The nanobody covers a surface of mitochondrial methylmalonyl-CoA epimerase made up of a short helix, neighboring strands and the loops between them. Both the structures and the changes in binding described here come from computation, not from laboratory measurement.

Target sequence: MFHALSPMWRGAAKCWARALPTLSKTSSLPSRFFSEWKLGKLNHIAIATTDVNKAGAFYRDVLGATVSPVQPLPEHGVSVVFVELQNKSKIELLEPLGDTSPIQNFLSKNPGGGVHHICLEVSDIAKAVAHLRKQNVRTLTETTKIGAHGKPVMFLHPKDCNGVLIEIEQE

Starting nanobody: EVQLVESGGGLVQPGRSLTLSCAASGFTVSTTNMGWYRQAPGKQRELVAAISVVGTYYADSVKGRFTISRDNAKNSIYLQMNSLRPEDTALYYCAADRPLVGITYWGQGTQVTVSS

Backbone model:
Amino acid sequence: MFHALSPMWRGAAKCWARALPTLSKTSSLPSRFFSEWKLGKLNHIAIATTDVNKAGAFYRDVLGATVSPVQPLPEHGVSVVFVELQNKSKIELLEPLGDTSPIQNFLSKNPGGGVHHICLEVSDIAKAVAHLRKQNVRTLTETTKIGAHGKPVMFLHPKDCNGVLIEIEQE
Amino acid sequence: EVQLVESGGGLVQPGRSLTLSCAASGFTVSTTNMGWYRQAPGKQRELVAAISVVGTYYADSVKGRFTISRDNAKNSIYLQMNSLRPEDTALYYCAADRPLVGITYWGQGTQVTVSS
Repeated sequence: MFHALSPMWRGAAKCWARALPTLSKTSSLPSRFFSEWKLGKLNHIAIATTDVNKAGAFYRDVLGATVSPVQPLPEHGVSVVFVELQNKSKIELLEPLGDTSPIQNFLSKNPGGGVHHICLEVSDIAKAVAHLRKQNVRTLTETTKIGAHGKPVMFLHPKDCNGVLIEIEQE
Repeated sequence: EVQLVESGGGLVQPGRSLTLSCAASGFTVSTTNMGWYRQAPGKQRELVAAISVVGTYYADSVKGRFTISRDNAKNSIYLQMNSLRPEDTALYYCAADRPLVGITYWGQGTQVTVSS
């Protein structure tokens, strides 16, 4: 824990720490593409499970988390349980609901369940998508979609994201 | 079969108001992510307003002027557009979205033109 990141002098990390001057000046010719939009906080991690009540009980009873009631979302093909975390990030536990659930193929390949996707907030999703496309990161759809929170979202192709299905969501 | 039918577009003067309607069939609006997108000539389609079971969303360009609502008894959504500006001129589409499924159902679009 400590050398991965120490408490008091860190940054230590070796060399002391001496990283201060970075603050005084930007590099000589930086790409400021992040100044048009910013990556924000982790909104949620979505976990697919065959039994959302059993999964929720682990978080509630073993980890001590606040866990919501099961919410059926039949138009989305899932039942969801929210696990609340201190920094307002959430874990979303997803169980298939109905005959055509979008997570069924994932569970067929991962019968014990697993992380289905992560959702990262962005300050400006249109600019983020434009940037990602310039960087050859494929989006799964041409236009942004309306996410479960009513905000625009976009899924990124997992082959361009080191095998992770990433959802970005407008703050 | 899923259908979305928009109505209420037209030509209006700047500063005036217009209400768009979208009647849905083949699914229930109360539990579906729905919204209004618009596409101006030469531009990409953009989400303008959305409603879900959790709440509503508005693009910054329309906040405070546009209001999305739904009427579950009529299985419809509406877009009240106040204080219209020439830059609001676009073809407006009703959409129903399932991002995890990757399916979007679109209406045919209704034209809104704001011109003096």

Residues are numbered sequentially along each chain, not by an antibody scheme. Every replacement is in the nanobody, and each mutant is compared with the template, the best design so far.

## Position 101, CDR3

Does p.Val101Ser confer improved recognition of the target? Yes, predicted recognition improves greatly, and this mutant becomes the template.

Valine rests against target Pro102, whereas the smaller, polar serine only grazes it. Elsewhere, binder Phe27 gains contact with target Glu75. Removing bulk may let the loops settle more favorably, but the local contacts do not explain so large a gain.

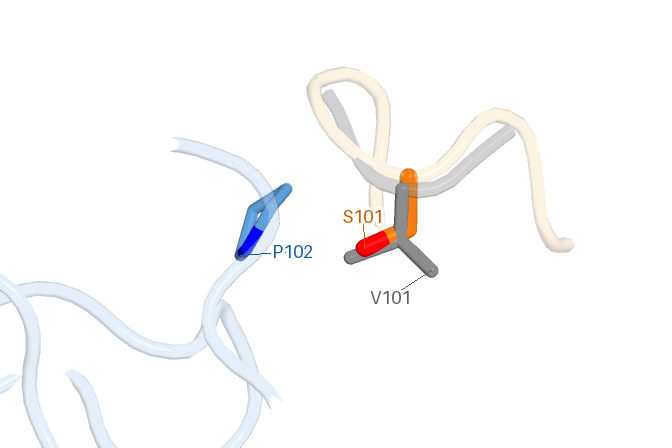
p.Val101Ser beside target Pro102, with the old side chain in gray, the new one in orange and the target in blue. Each close-up shows one of several predicted models, with close polar atoms joined by dashes; the description keeps to bonds found in a majority of the models.

## Position 52, CDR2

Would p.Ser52Phe help or hurt the interaction with the target? It is predicted to hurt badly, so the template keeps serine.

Ser52 hydrogen-bonds to the backbone of target Ala148 and Gly150. Phenylalanine has no hydroxyl for such bonds, and its ring is probably too large to sit so near the loop. This remains an inference, since the mutant cannot be placed reliably on the target.

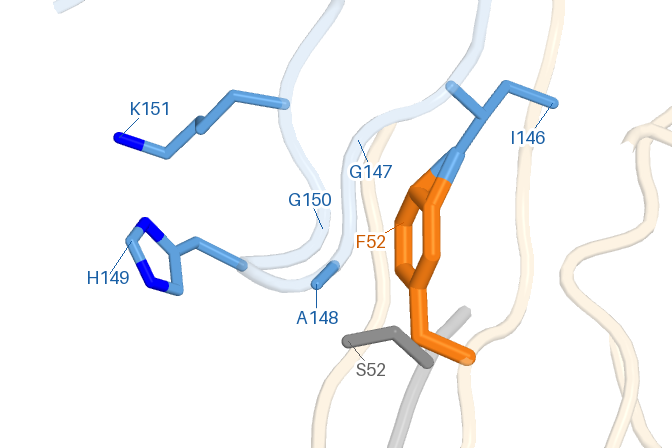
p.Ser52Phe with the target segment from Ile146 to Lys151.

## Position 98, CDR3

Does binding get worse or better with p.Arg98Leu? Worse, according to the prediction, and arginine stays.

Arg98 lies against target Glu75 and hydrogen-bonds to its backbone. Leucine touches both Glu75 and neighboring His76, but its side chain cannot form that bond. A polar, positively charged group seems the better match for this acidic spot.

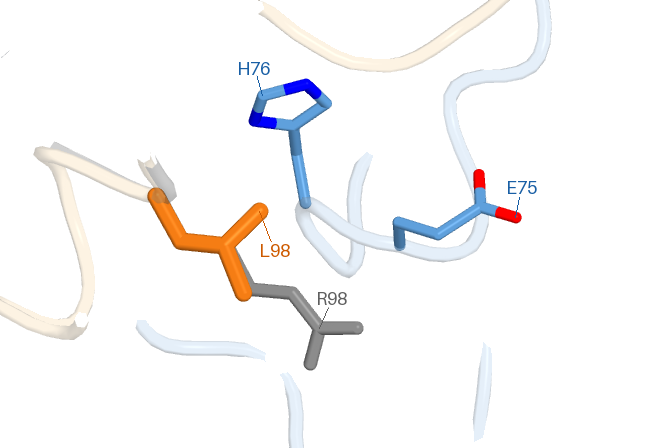
p.Arg98Leu with target Glu75 and His76.

## Position 54, CDR2

Does p.Val54Tyr compromise binding? No, it strengthens predicted binding, and the replacement is carried forward.

Valine meets only target His149. Tyrosine keeps that contact and reaches target Phe82 and Ala148, while its backbone hydrogen-bonds to that of Ala148. Binder Ser52 gives up its own bond to Ala148, but binder Thr32, Asn33 and Ala50 pick up contacts. The aromatic ring plausibly covers surface that valine is too short to reach.

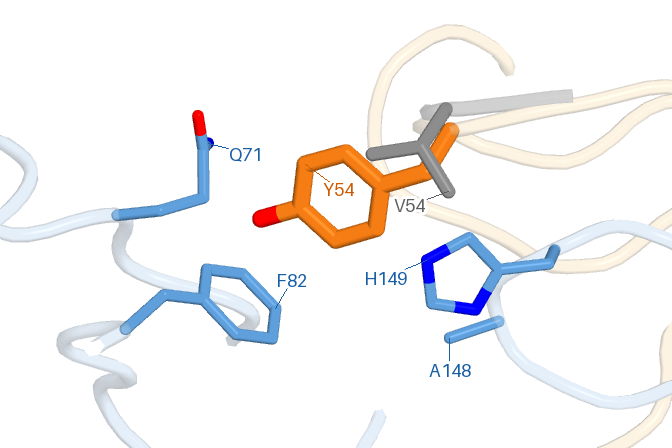
p.Val54Tyr with target Gln71, Phe82, Ala148 and His149.

## Position 28, CDR1

Would p.Thr28Lys make the binder better? Probably not; modelled binding looks unchanged, and the template stands.

Either residue hydrogen-bonds to target Glu75 through its own backbone, which may be why the side chain matters little. Lysine's positive charge yields no salt bridge with the glutamate.

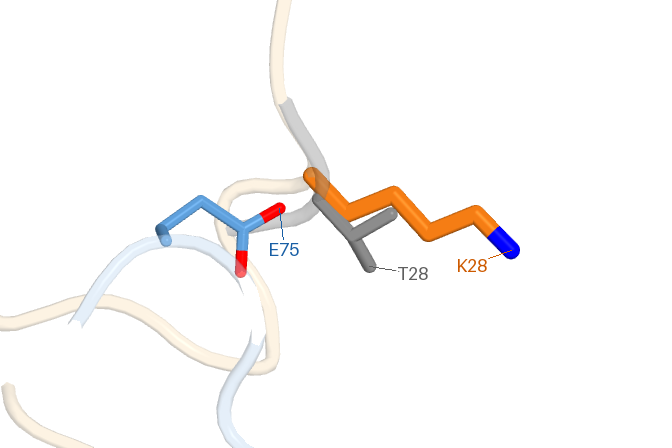
p.Thr28Lys beside target Glu75.

## Position 32, CDR1

Does p.Thr32Ser improve recognition of the target? Yes, computed recognition improves, making this mutant the new template.

Threonine presses against target Glu75, while serine, a methyl group smaller, only brushes Glu75 and His76. Next door, binder Thr31 gains contact with target Leu73. The trimmed side chain may allow CDR1 to fit better along the helix.

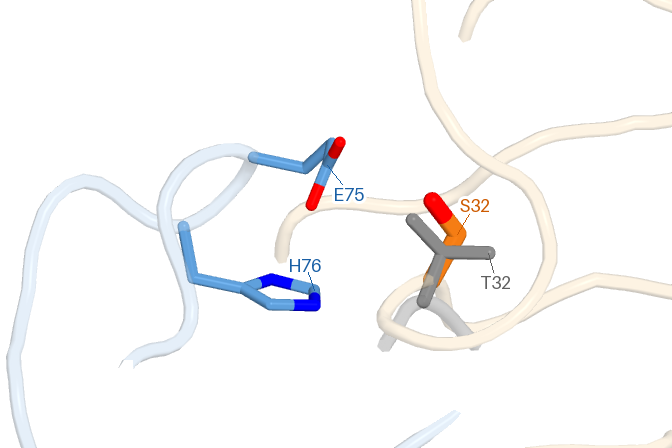
p.Thr32Ser with target Glu75 and His76.

## Position 100, CDR3

Would p.Leu100Phe help or hurt the interaction? It hurts the modelled interaction severely, so leucine is retained.

Leucine nestles among the hydrophobic target residues Val78, Pro102 and Phe155. Phenylalanine keeps the latter two but trades Val78 for target His116 and His117. Although binder Tyr54 gains contacts, CDR1 loses some with target Glu75 and His76. The rigid ring may fit this patch poorly and disturb the neighboring loop.

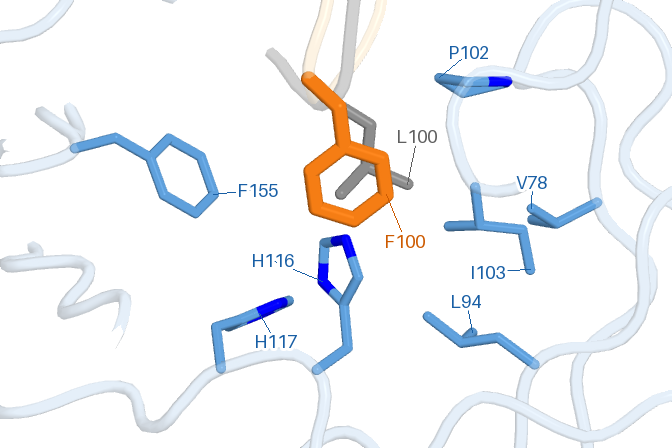
p.Leu100Phe among target residues including Val78, Pro102, His116, His117 and Phe155.

## Position 31, CDR1

Is binding worse or better with p.Thr31His? Most likely neither, by the prediction, and threonine remains.

Histidine preserves the contact with target Leu73 and the hydrogen bond from its own backbone to target His76. Its side chain bonds to target Gln71, where threonine's bonds to Glu75. One polar interaction apparently makes up for the other.

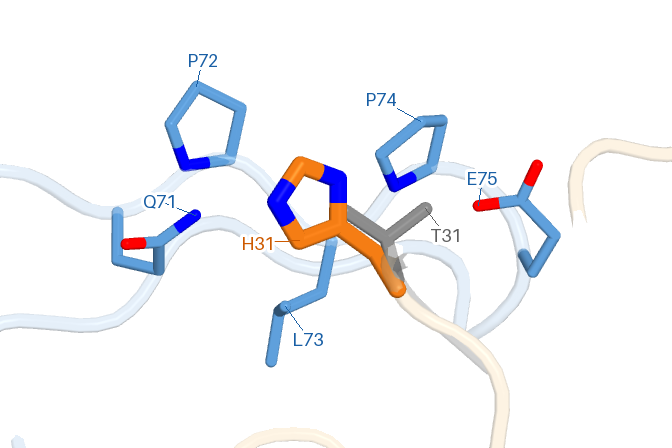
p.Thr31His with the target segment from Gln71 to Glu75.

## Position 50, CDR2

Does p.Ala50Arg compromise binding? Yes, predicted binding is heavily compromised, and the template keeps alanine.

Alanine's methyl group tucks against target Ile146 and Gly150. A long, charged arginine probably has no room there, though the mutant yields no dependable bound structure to confirm this.

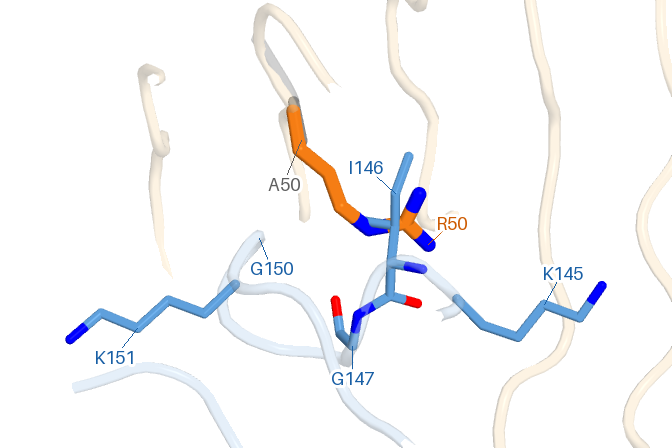
p.Ala50Arg laid onto the template's pose, with target Lys145, Ile146, Gly147, Gly150 and Lys151.

## Isoleucine at 102, CDR3

Would p.Gly102Ile make the binder better? Probably not; it looks worse in the prediction and is set aside.

Glycine lies at the fringe of target Thr141 and Lys145. Isoleucine makes fuller contact with Thr141, and binder Asn33 and Tyr37 gain hydrogen bonds. However, binder Phe27 and Thr31 lose their interactions with target Glu75, suggesting that added bulk shifts the nanobody at a cost to CDR1.

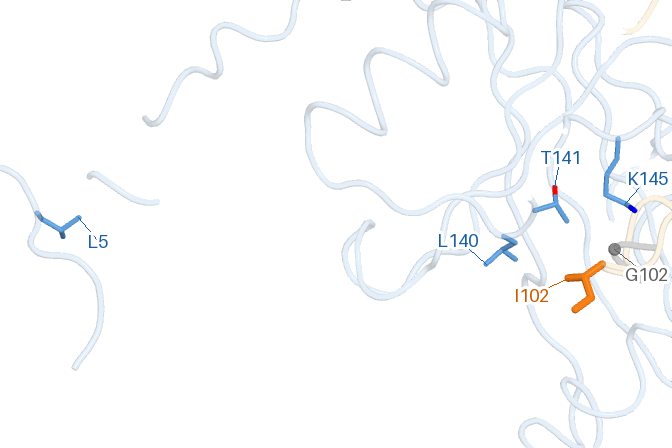
p.Gly102Ile with target Leu5, Leu140, Thr141 and Lys145.

## Tyrosine at 104, CDR3

Does p.Thr104Tyr confer improved recognition? No, computed recognition worsens sharply, so threonine stays.

Thr104 hydrogen-bonds to target Lys145. Tyrosine loses that bond and leans on target Thr141 instead. Binder Tyr37 and Tyr54 gain contacts while Phe27 and Thr31 lose some. Tyrosine also has a hydroxyl, but probably holds it too far out to serve the same purpose.

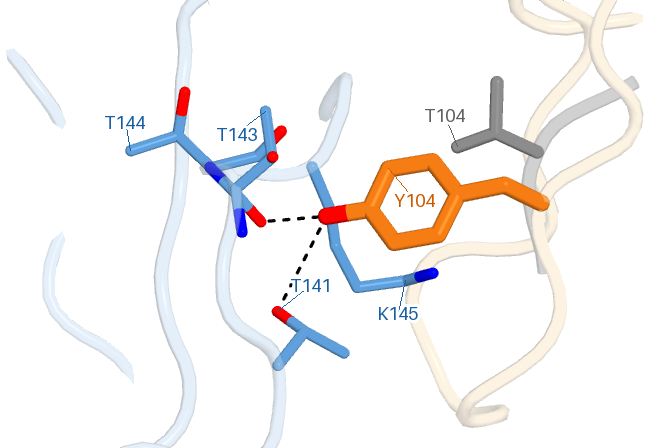
p.Thr104Tyr with target Thr141, Thr143, Thr144 and Lys145.

## Asparagine at 102, CDR3

Would p.Gly102Asn help or hurt the interaction? It is expected to hurt, and the template keeps glycine.

Like isoleucine, asparagine settles against target Thr141, which glycine hardly reaches. Binder Phe27 and Thr31 again lose their hold on target Glu75, despite gains at binder Tyr37 and Tyr54. Since polar and nonpolar replacements both fall short, glycine's small size or backbone flexibility is probably what counts.

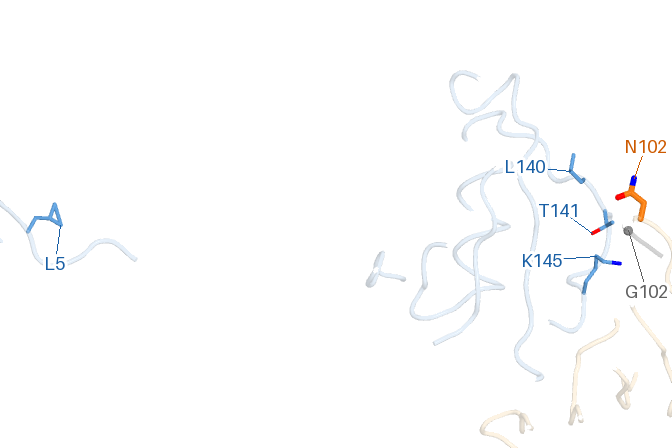
p.Gly102Asn with target Leu5, Leu140, Thr141 and Lys145.

## Position 57, CDR2

Does binding get worse or better with p.Tyr57His? Most likely neither; predicted binding is about the same, and tyrosine is kept.

Both rings lie against target Gly150, Lys151 and Pro152. The smaller ring appears sufficient to cover this stretch.

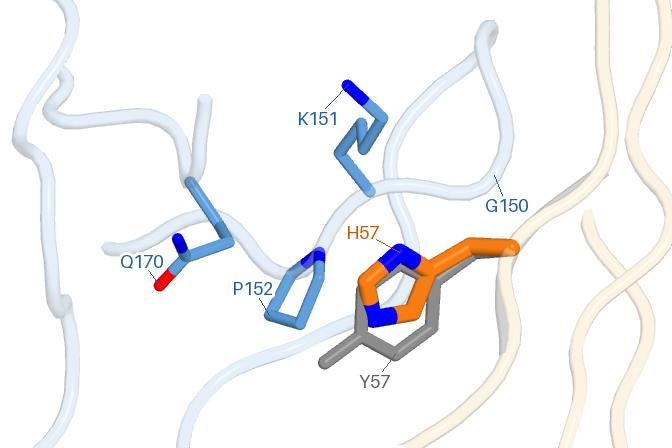
p.Tyr57His with target Gly150, Lys151, Pro152 and Gln170.

## Methionine at 104, CDR3

Does p.Thr104Met compromise binding? Yes, modelled binding weakens, and the template is unchanged.

Methionine touches target Lys145 but does not reproduce threonine's hydrogen bond to it. Binder Tyr37 and Tyr54 gain contacts, while CDR1 loses some. The setback is milder than with tyrosine, perhaps because a flexible chain is easier to accommodate. Both mutants point to a preference for a short hydrogen-bonding residue.

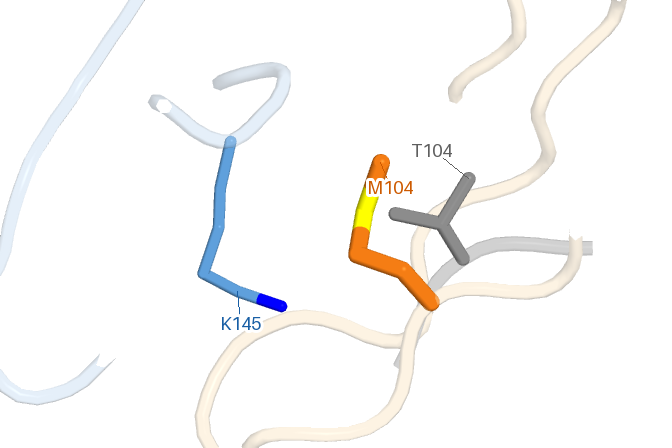
p.Thr104Met beside target Lys145.

## Position 97, CDR3

Would p.Asp97Glu make the binder better? Probably not; the prediction looks unchanged, so aspartate remains.

Both acids contact target Lys145 and Ile146 and hydrogen-bond to the Ile146 backbone. The longer glutamate adds a salt bridge with Lys145, but binder Tyr37 loses contact with Ile146. The two effects may cancel.

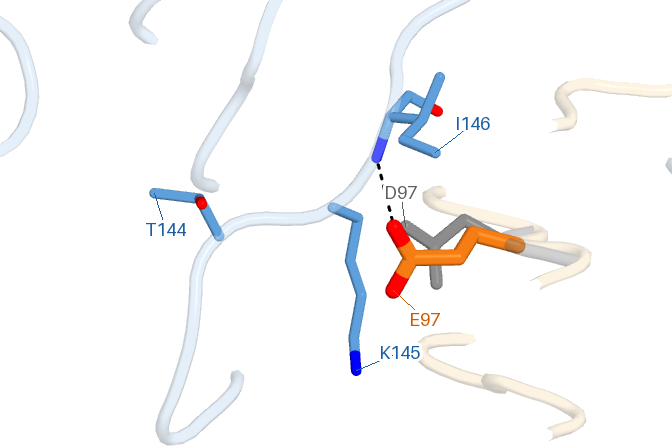
p.Asp97Glu with target Thr144, Lys145 and Ile146.

## The best design and what the target favors

The best design of the series combines p.Val101Ser, p.Val54Tyr and p.Thr32Ser. It is predicted to bind far better than the starting nanobody, and its interface is modelled with confidence.

Final nanobody: EVQLVESGGGLVQPGRSLTLSCAASGFTVSTSNMGWYRQAPGKQRELVAAISVYGTYYADSVKGRFTISRDNAKNSIYLQMNSLRPEDTALYYCAADRPLSGITYWGQGTQVTVSS

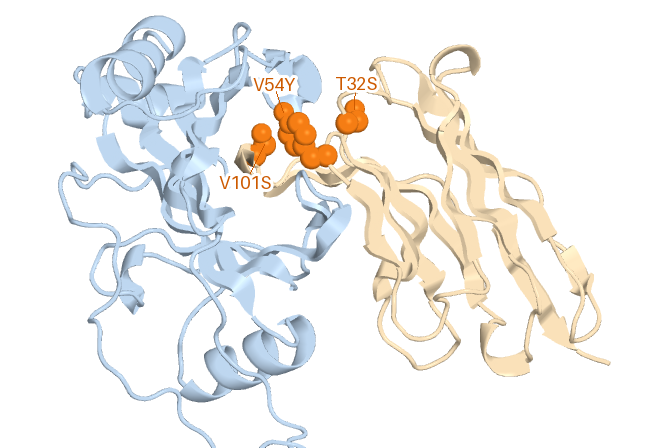
The whole final complex, with the target in pale blue, the binder in pale orange and the side chains that differ from the start as orange spheres.

Much of the interface lies along target Lys145 to Pro152, where binder Asn33, Ser52 and Asp97 hydrogen-bond to the backbone and framework Tyr37 and Leu47 meet target Ile146. Here the predictions favor a binder with small residues at 50 and 52, the latter bearing a hydroxyl, along with tyrosine at 54 and threonine at 104. Either acid serves at 97, and tyrosine or histidine at 57.

Around target Glu75, they favor arginine at binder position 98 and serine at 32, with some latitude at 28 and 31. Near target Pro102 and Phe155, they favor leucine at binder position 100, followed by a compact serine and glycine.

The predictions argue against adding bulk at binder positions 50, 52, 100, 102 and 104, and against giving up the hydrogen bonds at 52, 98 and 104. A new local contact appears to be a poor bargain when it costs CDR1 part of its hold on the target helix.